Tuning a nanobody against a CheY-like receiver

The target was a CheY-like receiver protein from Phenylobacterium, and the binder was a 121-residue nanobody. All structures here were computed, and every statement about binding is a prediction from a modelled interface, not a measurement.

Target: MAAAARRVDPVRRILVVDDDEQLCELVTDILEDAGYEAHCIHNDRGAFSALSGVMAYAALVVDVNLGPGVTGFDVARFARQMRPTLPVLYVSGDSSEASFRAFGVPGSAFVEKPFPADELVRRLRLITGDNEA

Starting nanobody: EVQLVESGGGLVQPGGSLRLSCAASGSTEGVNFKAWYRQAPGKGRELVAGISRSGATLYADSVKGRFTISRDNAKNTLYLQMNSLRPEDTAVYYCAFFDFNPDTGKYLDYWGQGTLVTVSS

Co-folded model of the target and the binder:
Amino acid sequence: MAAAARRVDPVRRILVVDDDEQLCELVTDILEDAGYEAHCIHNDRGAFSALSGVMAYAALVVDVNLGPGVTGFDVARFARQMRPTLPVLYVSGDSSEASFRAFGVPGSAFVEKPFPADELVRRLRLITGDNEA
Amino acid sequence: EVQLVESGGGLVQPGGSLRLSCAASGSTEGVNFKAWYRQAPGKGRELVAGISRSGATLYADSVKGRFTISRDNAKNTLYLQMNSLRPEDTAVYYCAFFDFNPDTGKYLDYWGQGTLVTVSS
């Protein structure tokens, strides 16, 4: 039996990866208020394991800075090997726009911290094609 | 319960090669991600290379093009081929397996005891 086929049904589930636990929970709250289901992961190995599992996420929201040696760009590239069209939204706490343009996966978007809740949701809807305008 | 045993470490000159092996025993059915980490003296553990159940791979920038992760699922074994070794690669290398439960959002990690790699003239 292919367990993967049974886990693809949740259309609006978002994986959120941020080593700042308070911000990760804030993002989760913002997304849930907008009608998404969100899962919060605080480190690189949890993110790699979650992305390697059978759960289908509608998008990845990932902090660029996840600690030494691994970035949100690495997480997104790994995810795209398994799901080539997975929507990705990067979050960064500094002026990282140049890094995003250099290393962001195709079709991804970027928001800079601090961000308004509606801007986070707007960017996510744009890259997922969930247009409620 | 998963038990992991690394082997293949040793002393090698710069530019040399080593192949590390990680033999797993116990049930690995839930394992989604397998990786090699390393810890140099006075530093924290860092990811070297990883491989998913589906075969997707990732590498630390410092080892790209020199190291290759692979596995033999029938033997329940993870490998790291290390070429063009440098003194900076000197570390204890750890095999790690990760099991993630998407319904609870929790994961379990299993670690070996490590194998020492020394790159020195």

Residues are numbered sequentially along each chain, not by an antibody scheme. The nanobody sat across the target's helical stretches D44–S52 and F78–M82. Its F33 (CDR1), L47 (framework) and L58 (CDR2) gathered around target F48, while CDR3 reached target I41, R45, S49 and M55. Each mutant was built on the best design so far, called the template, and compared with it.

Mutant 1 combined F33E and A56V. F33 had lain against target F48, S49 and F78, and A56 in CDR2 against target Q81 and M82. The pair was predicted to weaken binding greatly. The model could not place the mutant reliably. Burying a charge against phenylalanines is a plausible cause, though A56V may have contributed.

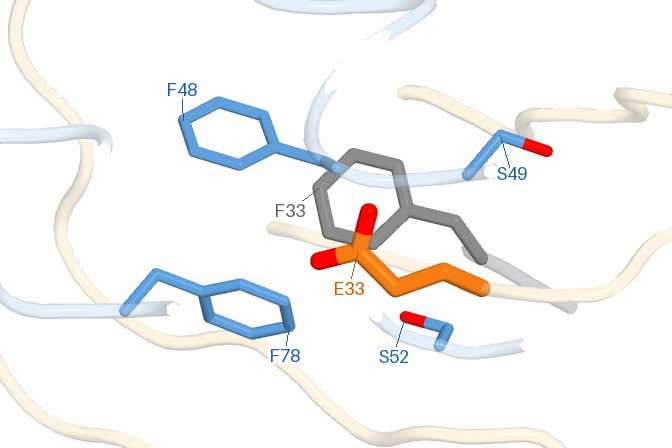
F33E beside target F48, S49, S52 and F78, with the old side chain gray, the new one orange and target residues blue. These views use one predicted model apiece and draw its polar contacts as dashes; the discussion ignores those that don't recur across predictions.

Mutant 2 carried F98K, replacing a CDR3 ring that rested on target R45. It was far less likely to bind, by the model, and no dependable arrangement emerged. Lysine would bring a positive charge next to the arginine, suggesting repulsion.

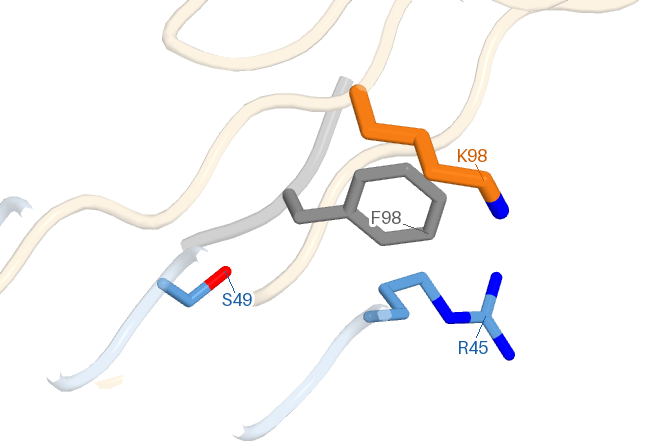
F98K with target R45 and S49.

Mutant 3 made F100W and P102V in CDR3. F100 had touched target I41, S49 and A50, with a backbone hydrogen bond to S49, while P102 touched target M55. The mutant underperformed in silico. W100 kept the bond but no longer nestled against S49, and V102 reached target H39 as well as M55. The larger ring may have fitted poorly, or the loop may have missed proline's stiffness.

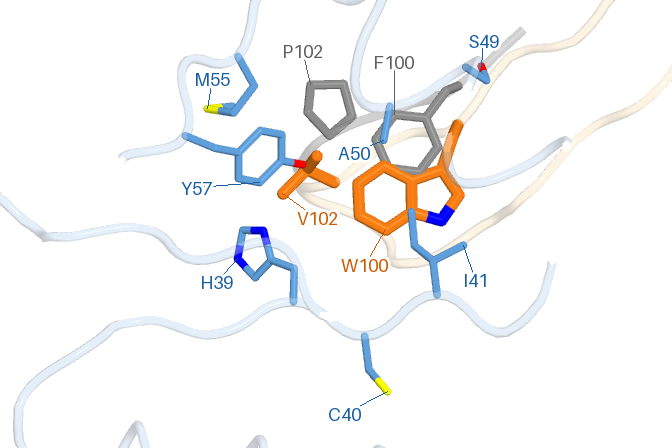
F100W and P102V near target H39, I41, S49, A50 and M55.

Mutant 4 joined F33V to G105N and Y107T in CDR3. F33 had spanned target F48, S49 and F78, and G105 had grazed target I41. Y107 had lain along target R45 and G46, hydrogen-bonding to the arginine. Binding was predicted to weaken. N105 bonded to the backbone of target C40, but V33 retained only F48 and T107 only G46. The smaller side chains probably left too much surface uncovered.

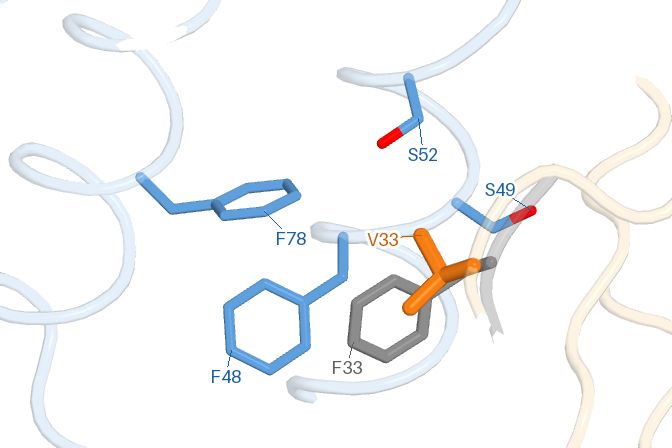
F33V with target F48, S49, S52 and F78.

Mutant 5 removed CDR3 charges through D99T and D109N. These aspartates had only brushed target S49 and R45, respectively. The mutant was predicted to bind more weakly. T99 gained a backbone hydrogen bond to S49 and N109 stayed marginal, while binder Y107 lost its bond to R45. Having less negative charge near that arginine may have hurt.

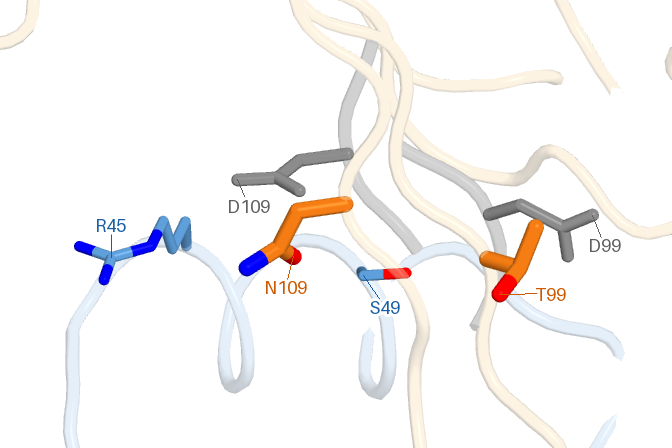
D99T and D109N with target R45 and S49.

Mutant 6 brought together F33H, F98Y and Y107V. F33 had covered target F48, S49 and F78, and the other two rings had met target R45. It underperformed badly in silico, with no trustworthy model of the complex. Histidine's polarity may have suited the phenylalanine patch poorly, but the swaps could not be judged separately.

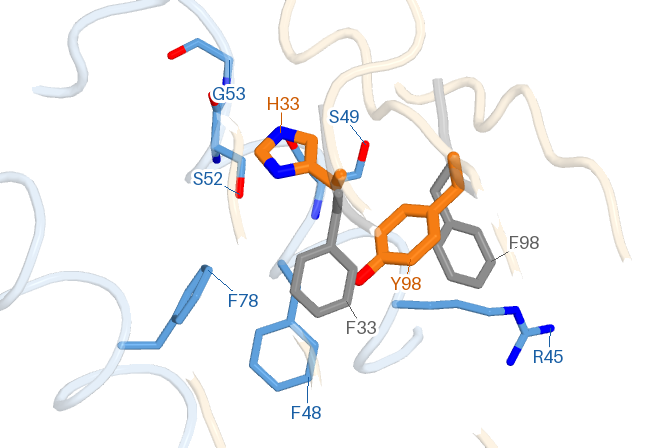
F33H and F98Y, overlaid on the template's pose, near target R45, F48, S49 and F78.

Mutant 7 paired N32F in CDR1 with F98Q. N32 had sat against target S49 and S52, and F98 against target R45. By the model, binding became much less likely. The nanobody's position was uncertain, leaving no contacts to explain the result, though a bulky ring at 32 might have crowded the helix.

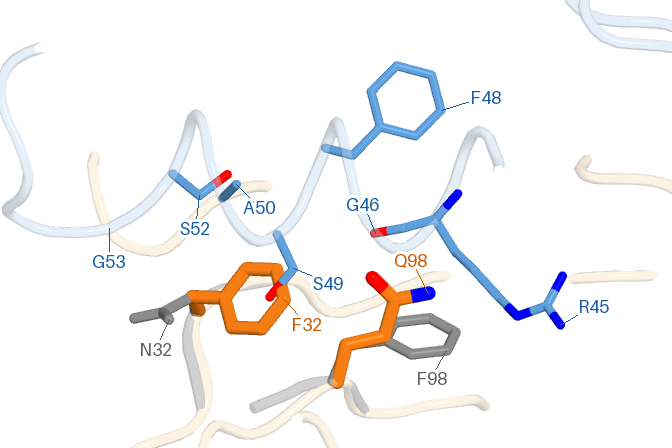
N32F and F98Q, overlaid on the template's pose, near target R45, S49 and S52.

Mutant 8 carried F100P alone, at the residue that covered target I41, S49 and A50 and bonded to S49 through its backbone. The swap was predicted to weaken binding sharply, and no convincing pose remained. Proline lacks both the ring's reach and a backbone NH, so it probably disrupted packing, hydrogen bonding or both.

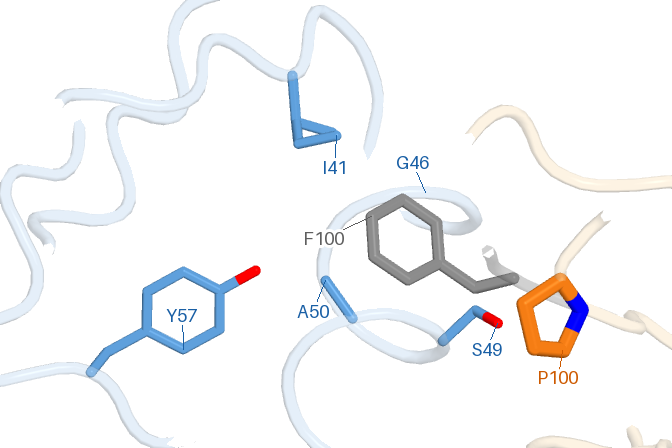
F100P near target I41, S49 and A50.

Mutant 9 combined S52R in CDR2 with D103Y and Y107K in CDR3. Binder S52 had touched target F78, D103 had skimmed target M55, and Y107 had met target R45 and G46. This mutant was predicted to bind far more weakly and could not be docked with confidence. Arginine may have been too large and charged beside F78, and lysine may have repelled R45.

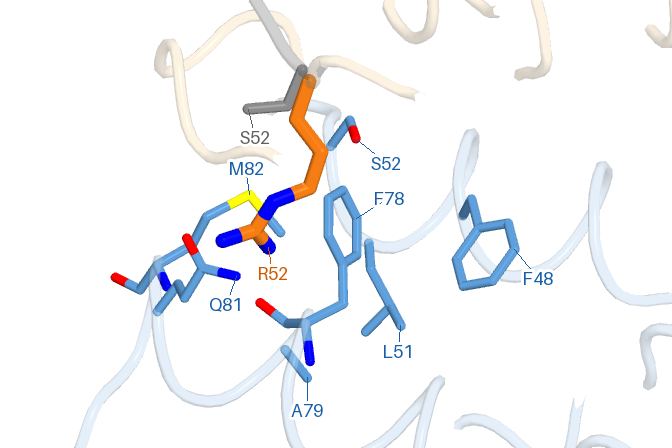
Binder S52R, overlaid on the template's pose, near target F48, F78, Q81 and M82.

Mutant 10 used F98W to enlarge the ring lying on target R45. It was less likely to bind, by the model. W98 still touched R45, binder Y37 joined it, and binder N32 and S52 made new contacts with target S52. However, binder Y107 no longer lay against R45. The extra bulk seemed to rearrange its neighbours without improving the fit.

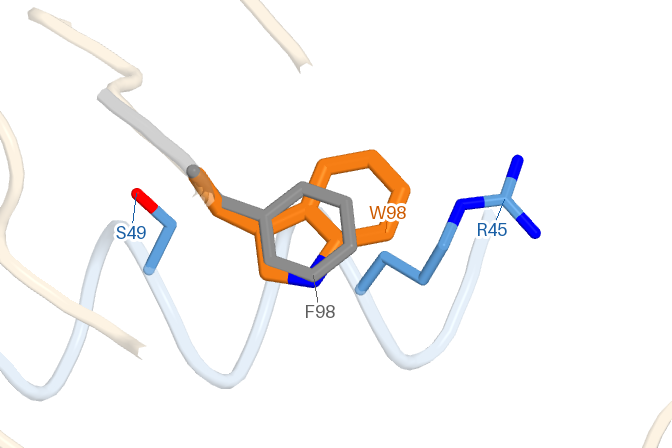
F98W with target R45 and S49.

Mutant 11 made F98Y, F100L and Y107F. F98 and Y107 had both contacted target R45, and F100 had covered target I41, S49 and A50. Although the swaps were chemically conservative, the mutant underperformed severely in silico. No reliable complex was available to explain why, but leucine may have been a poor substitute for the flat ring at 100.

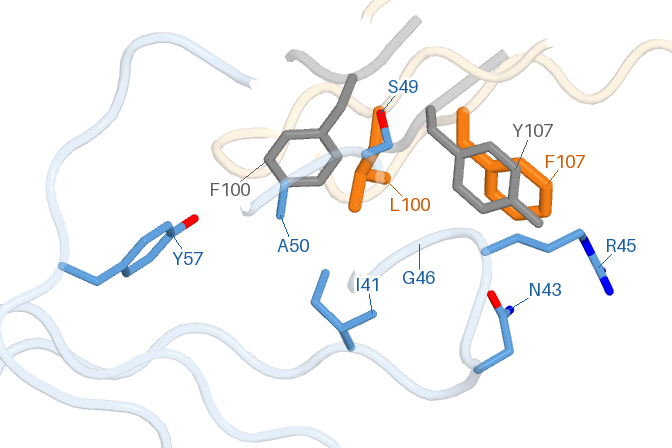
F100L and Y107F near target I41, R45, G46, S49 and A50.

Mutant 12 changed CDR2 with S52T and L58E. Binder S52 had touched target F78, and L58 both F48 and F78. A large weakening of binding was predicted, and the model found no settled placement. Glutamate likely clashed chemically with this oily patch, although threonine's role was not separated.

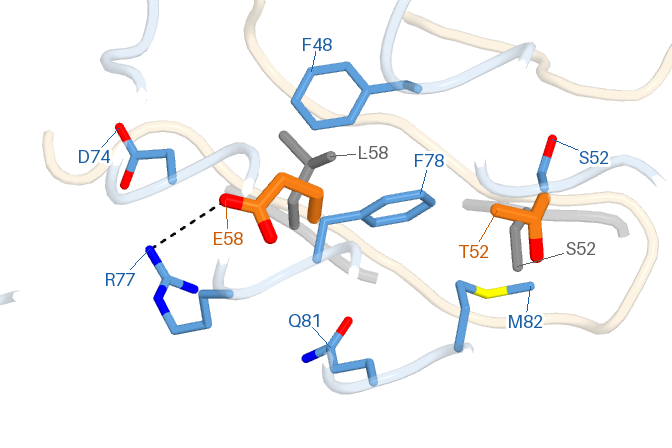
Binder L58E and S52T near target F48, D74, R77 and F78.

Mutant 13 combined E29S in CDR1 with D103G and Y107G. E29 had made no lasting contact, D103 had skimmed target M55, and Y107 had engaged target R45 and G46. It performed about as well as the template in silico and was not adopted. S29 and G107 made no consistent contact, G103 only grazed the target, and binder F100 slipped off target S49 and A50. The contacts did not explain this tolerance, but the tyrosine appeared dispensable.

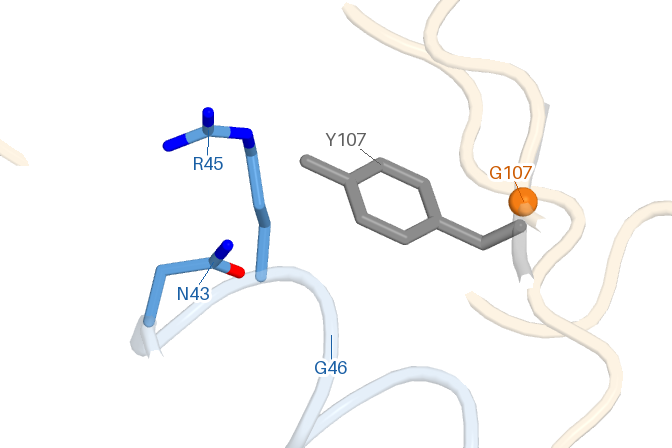
Y107G with target N43, R45 and G46.

Mutant 14 carried Y107L alone, replacing the ring that lay on target R45 and G46 and hydrogen-bonded to R45. It was predicted to bind more tightly and became the template. L107 touched both residues without the hydrogen bond. That bond was evidently worth little, and leucine may simply have fitted the helix surface better.

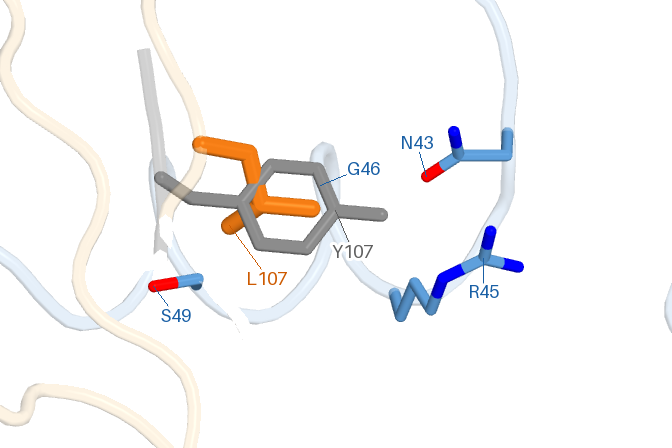
Y107L with target N43, R45, G46 and S49.

Mutant 15 paired R53K in CDR2 with D109V. R53 had lightly touched target S52, and D109 target R45. The mutant was much less likely to bind, by the model. Neither new residue held a contact, and binder L47 lost target V70. Such faint contacts hardly explained so large a drop, though an acid near R45 had again been removed.

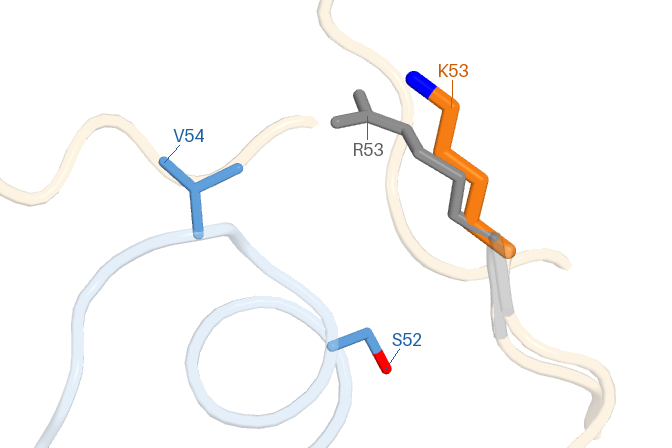
R53K with target S52 and V54.

Mutant 16 made G105A and D109E. In this template G105 had no persistent contact, and D109 sat at the fringe of target R45. The pair was predicted to strengthen binding, and both swaps were carried forward. A105 touched target H39, while E109 lay against R45 and formed a salt bridge. Glutamate's extra length probably brought the charge within reach, though alanine may have shared the credit.

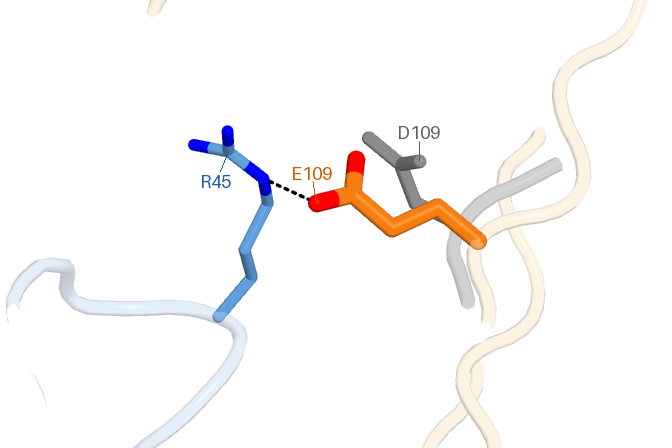
D109E with target R45.

Mutant 17 combined T57F in CDR2 with F98E. T57 had bonded to target Q81 through its backbone. F98 had rested on target R45 and, in this template, made a backbone bond to target S49. Predicted binding was essentially unchanged, so the template stayed. Both backbone bonds survived, E98 formed a salt bridge with R45, and binder Y37 and W111 also met the arginine. These gains may have just offset the lost ring.

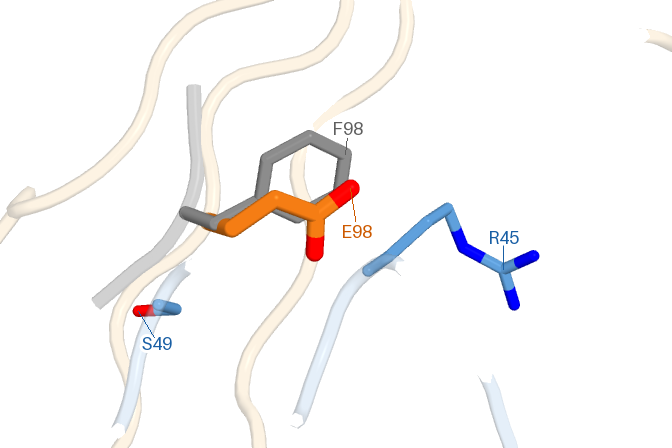
F98E with target R45 and S49.

Mutant 18 introduced N32D, F98P and P102Q. N32 had touched target S49, S52 and G53, hydrogen-bonding to S49. F98 had contacted target R45 and S49, and P102 had touched target M55 and bonded to the backbone-accessible site at target H39 through its own main chain. The mutant outperformed the template in silico and replaced it. D32 kept S52 and G53, P98 retained the backbone bond to S49, and Q102 hydrogen-bonded to the backbone of target A50, V54 and M55. Binder Y37 and W111 closed on R45 as L107 left it. Glutamine's bonds and the room freed by proline plausibly helped, but no swap was isolated.

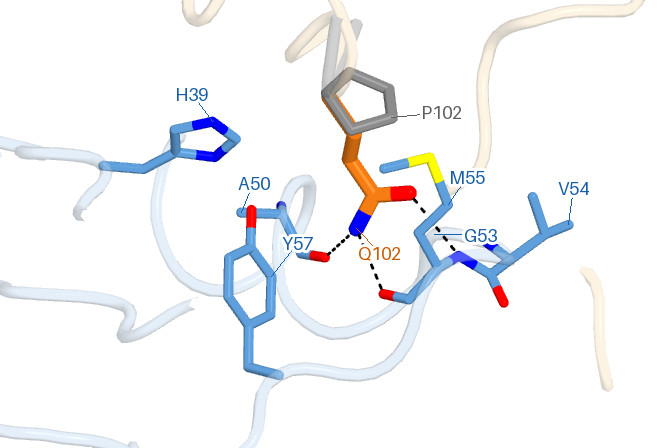
P102Q near target H39, A50, G53, V54 and M55.

That mutant was the best overall. Carrying N32D, F98P, P102Q, G105A, Y107L and D109E, it had a confidently modelled interface and was predicted to bind far more tightly than the starting design.

Final nanobody: EVQLVESGGGLVQPGGSLRLSCAASGSTEGVDFKAWYRQAPGKGRELVAGISRSGATLYADSVKGRFTISRDNAKNTLYLQMNSLRPEDTAVYYCAFPDFNQDTAKLLEYWGQGTLVTVSS

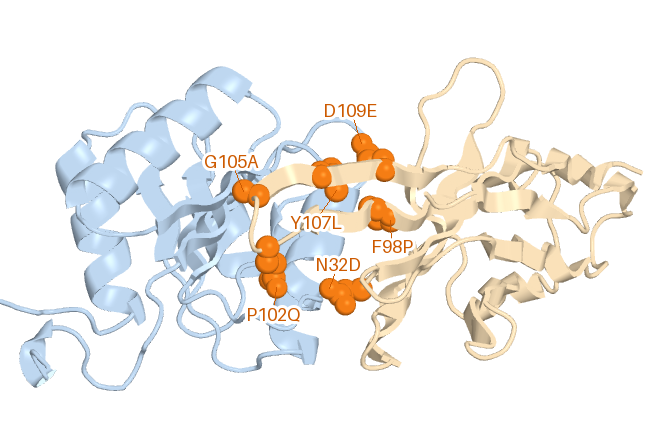
The final complex, with the target pale blue, the binder pale orange and side chains that differ from the start as orange spheres.

For this target, the predictions favored hydrophobic cover over its F48 and F78, supplied by binder F33 and L58 with help from L47. They also favored phenylalanine at binder 100, against target I41, S49 and A50. Around target R45, the preferred arrangement was glutamate at binder 109, framework Y37 and W111 alongside, and leucine at 107 over target G46. Binder 98 did not need an aromatic ring, since glutamate and proline were both accommodated alongside other swaps. Glutamine at 102 and alanine at 105 appeared to suit the target's A50–M55 backbone and H39, respectively. The predictions argued against positive charge facing R45, tryptophan at 98 and proline at 100. With less certainty, because those swaps came in combinations, they also argued against polar or smaller residues over the phenylalanine patch and against losing the acid at 109.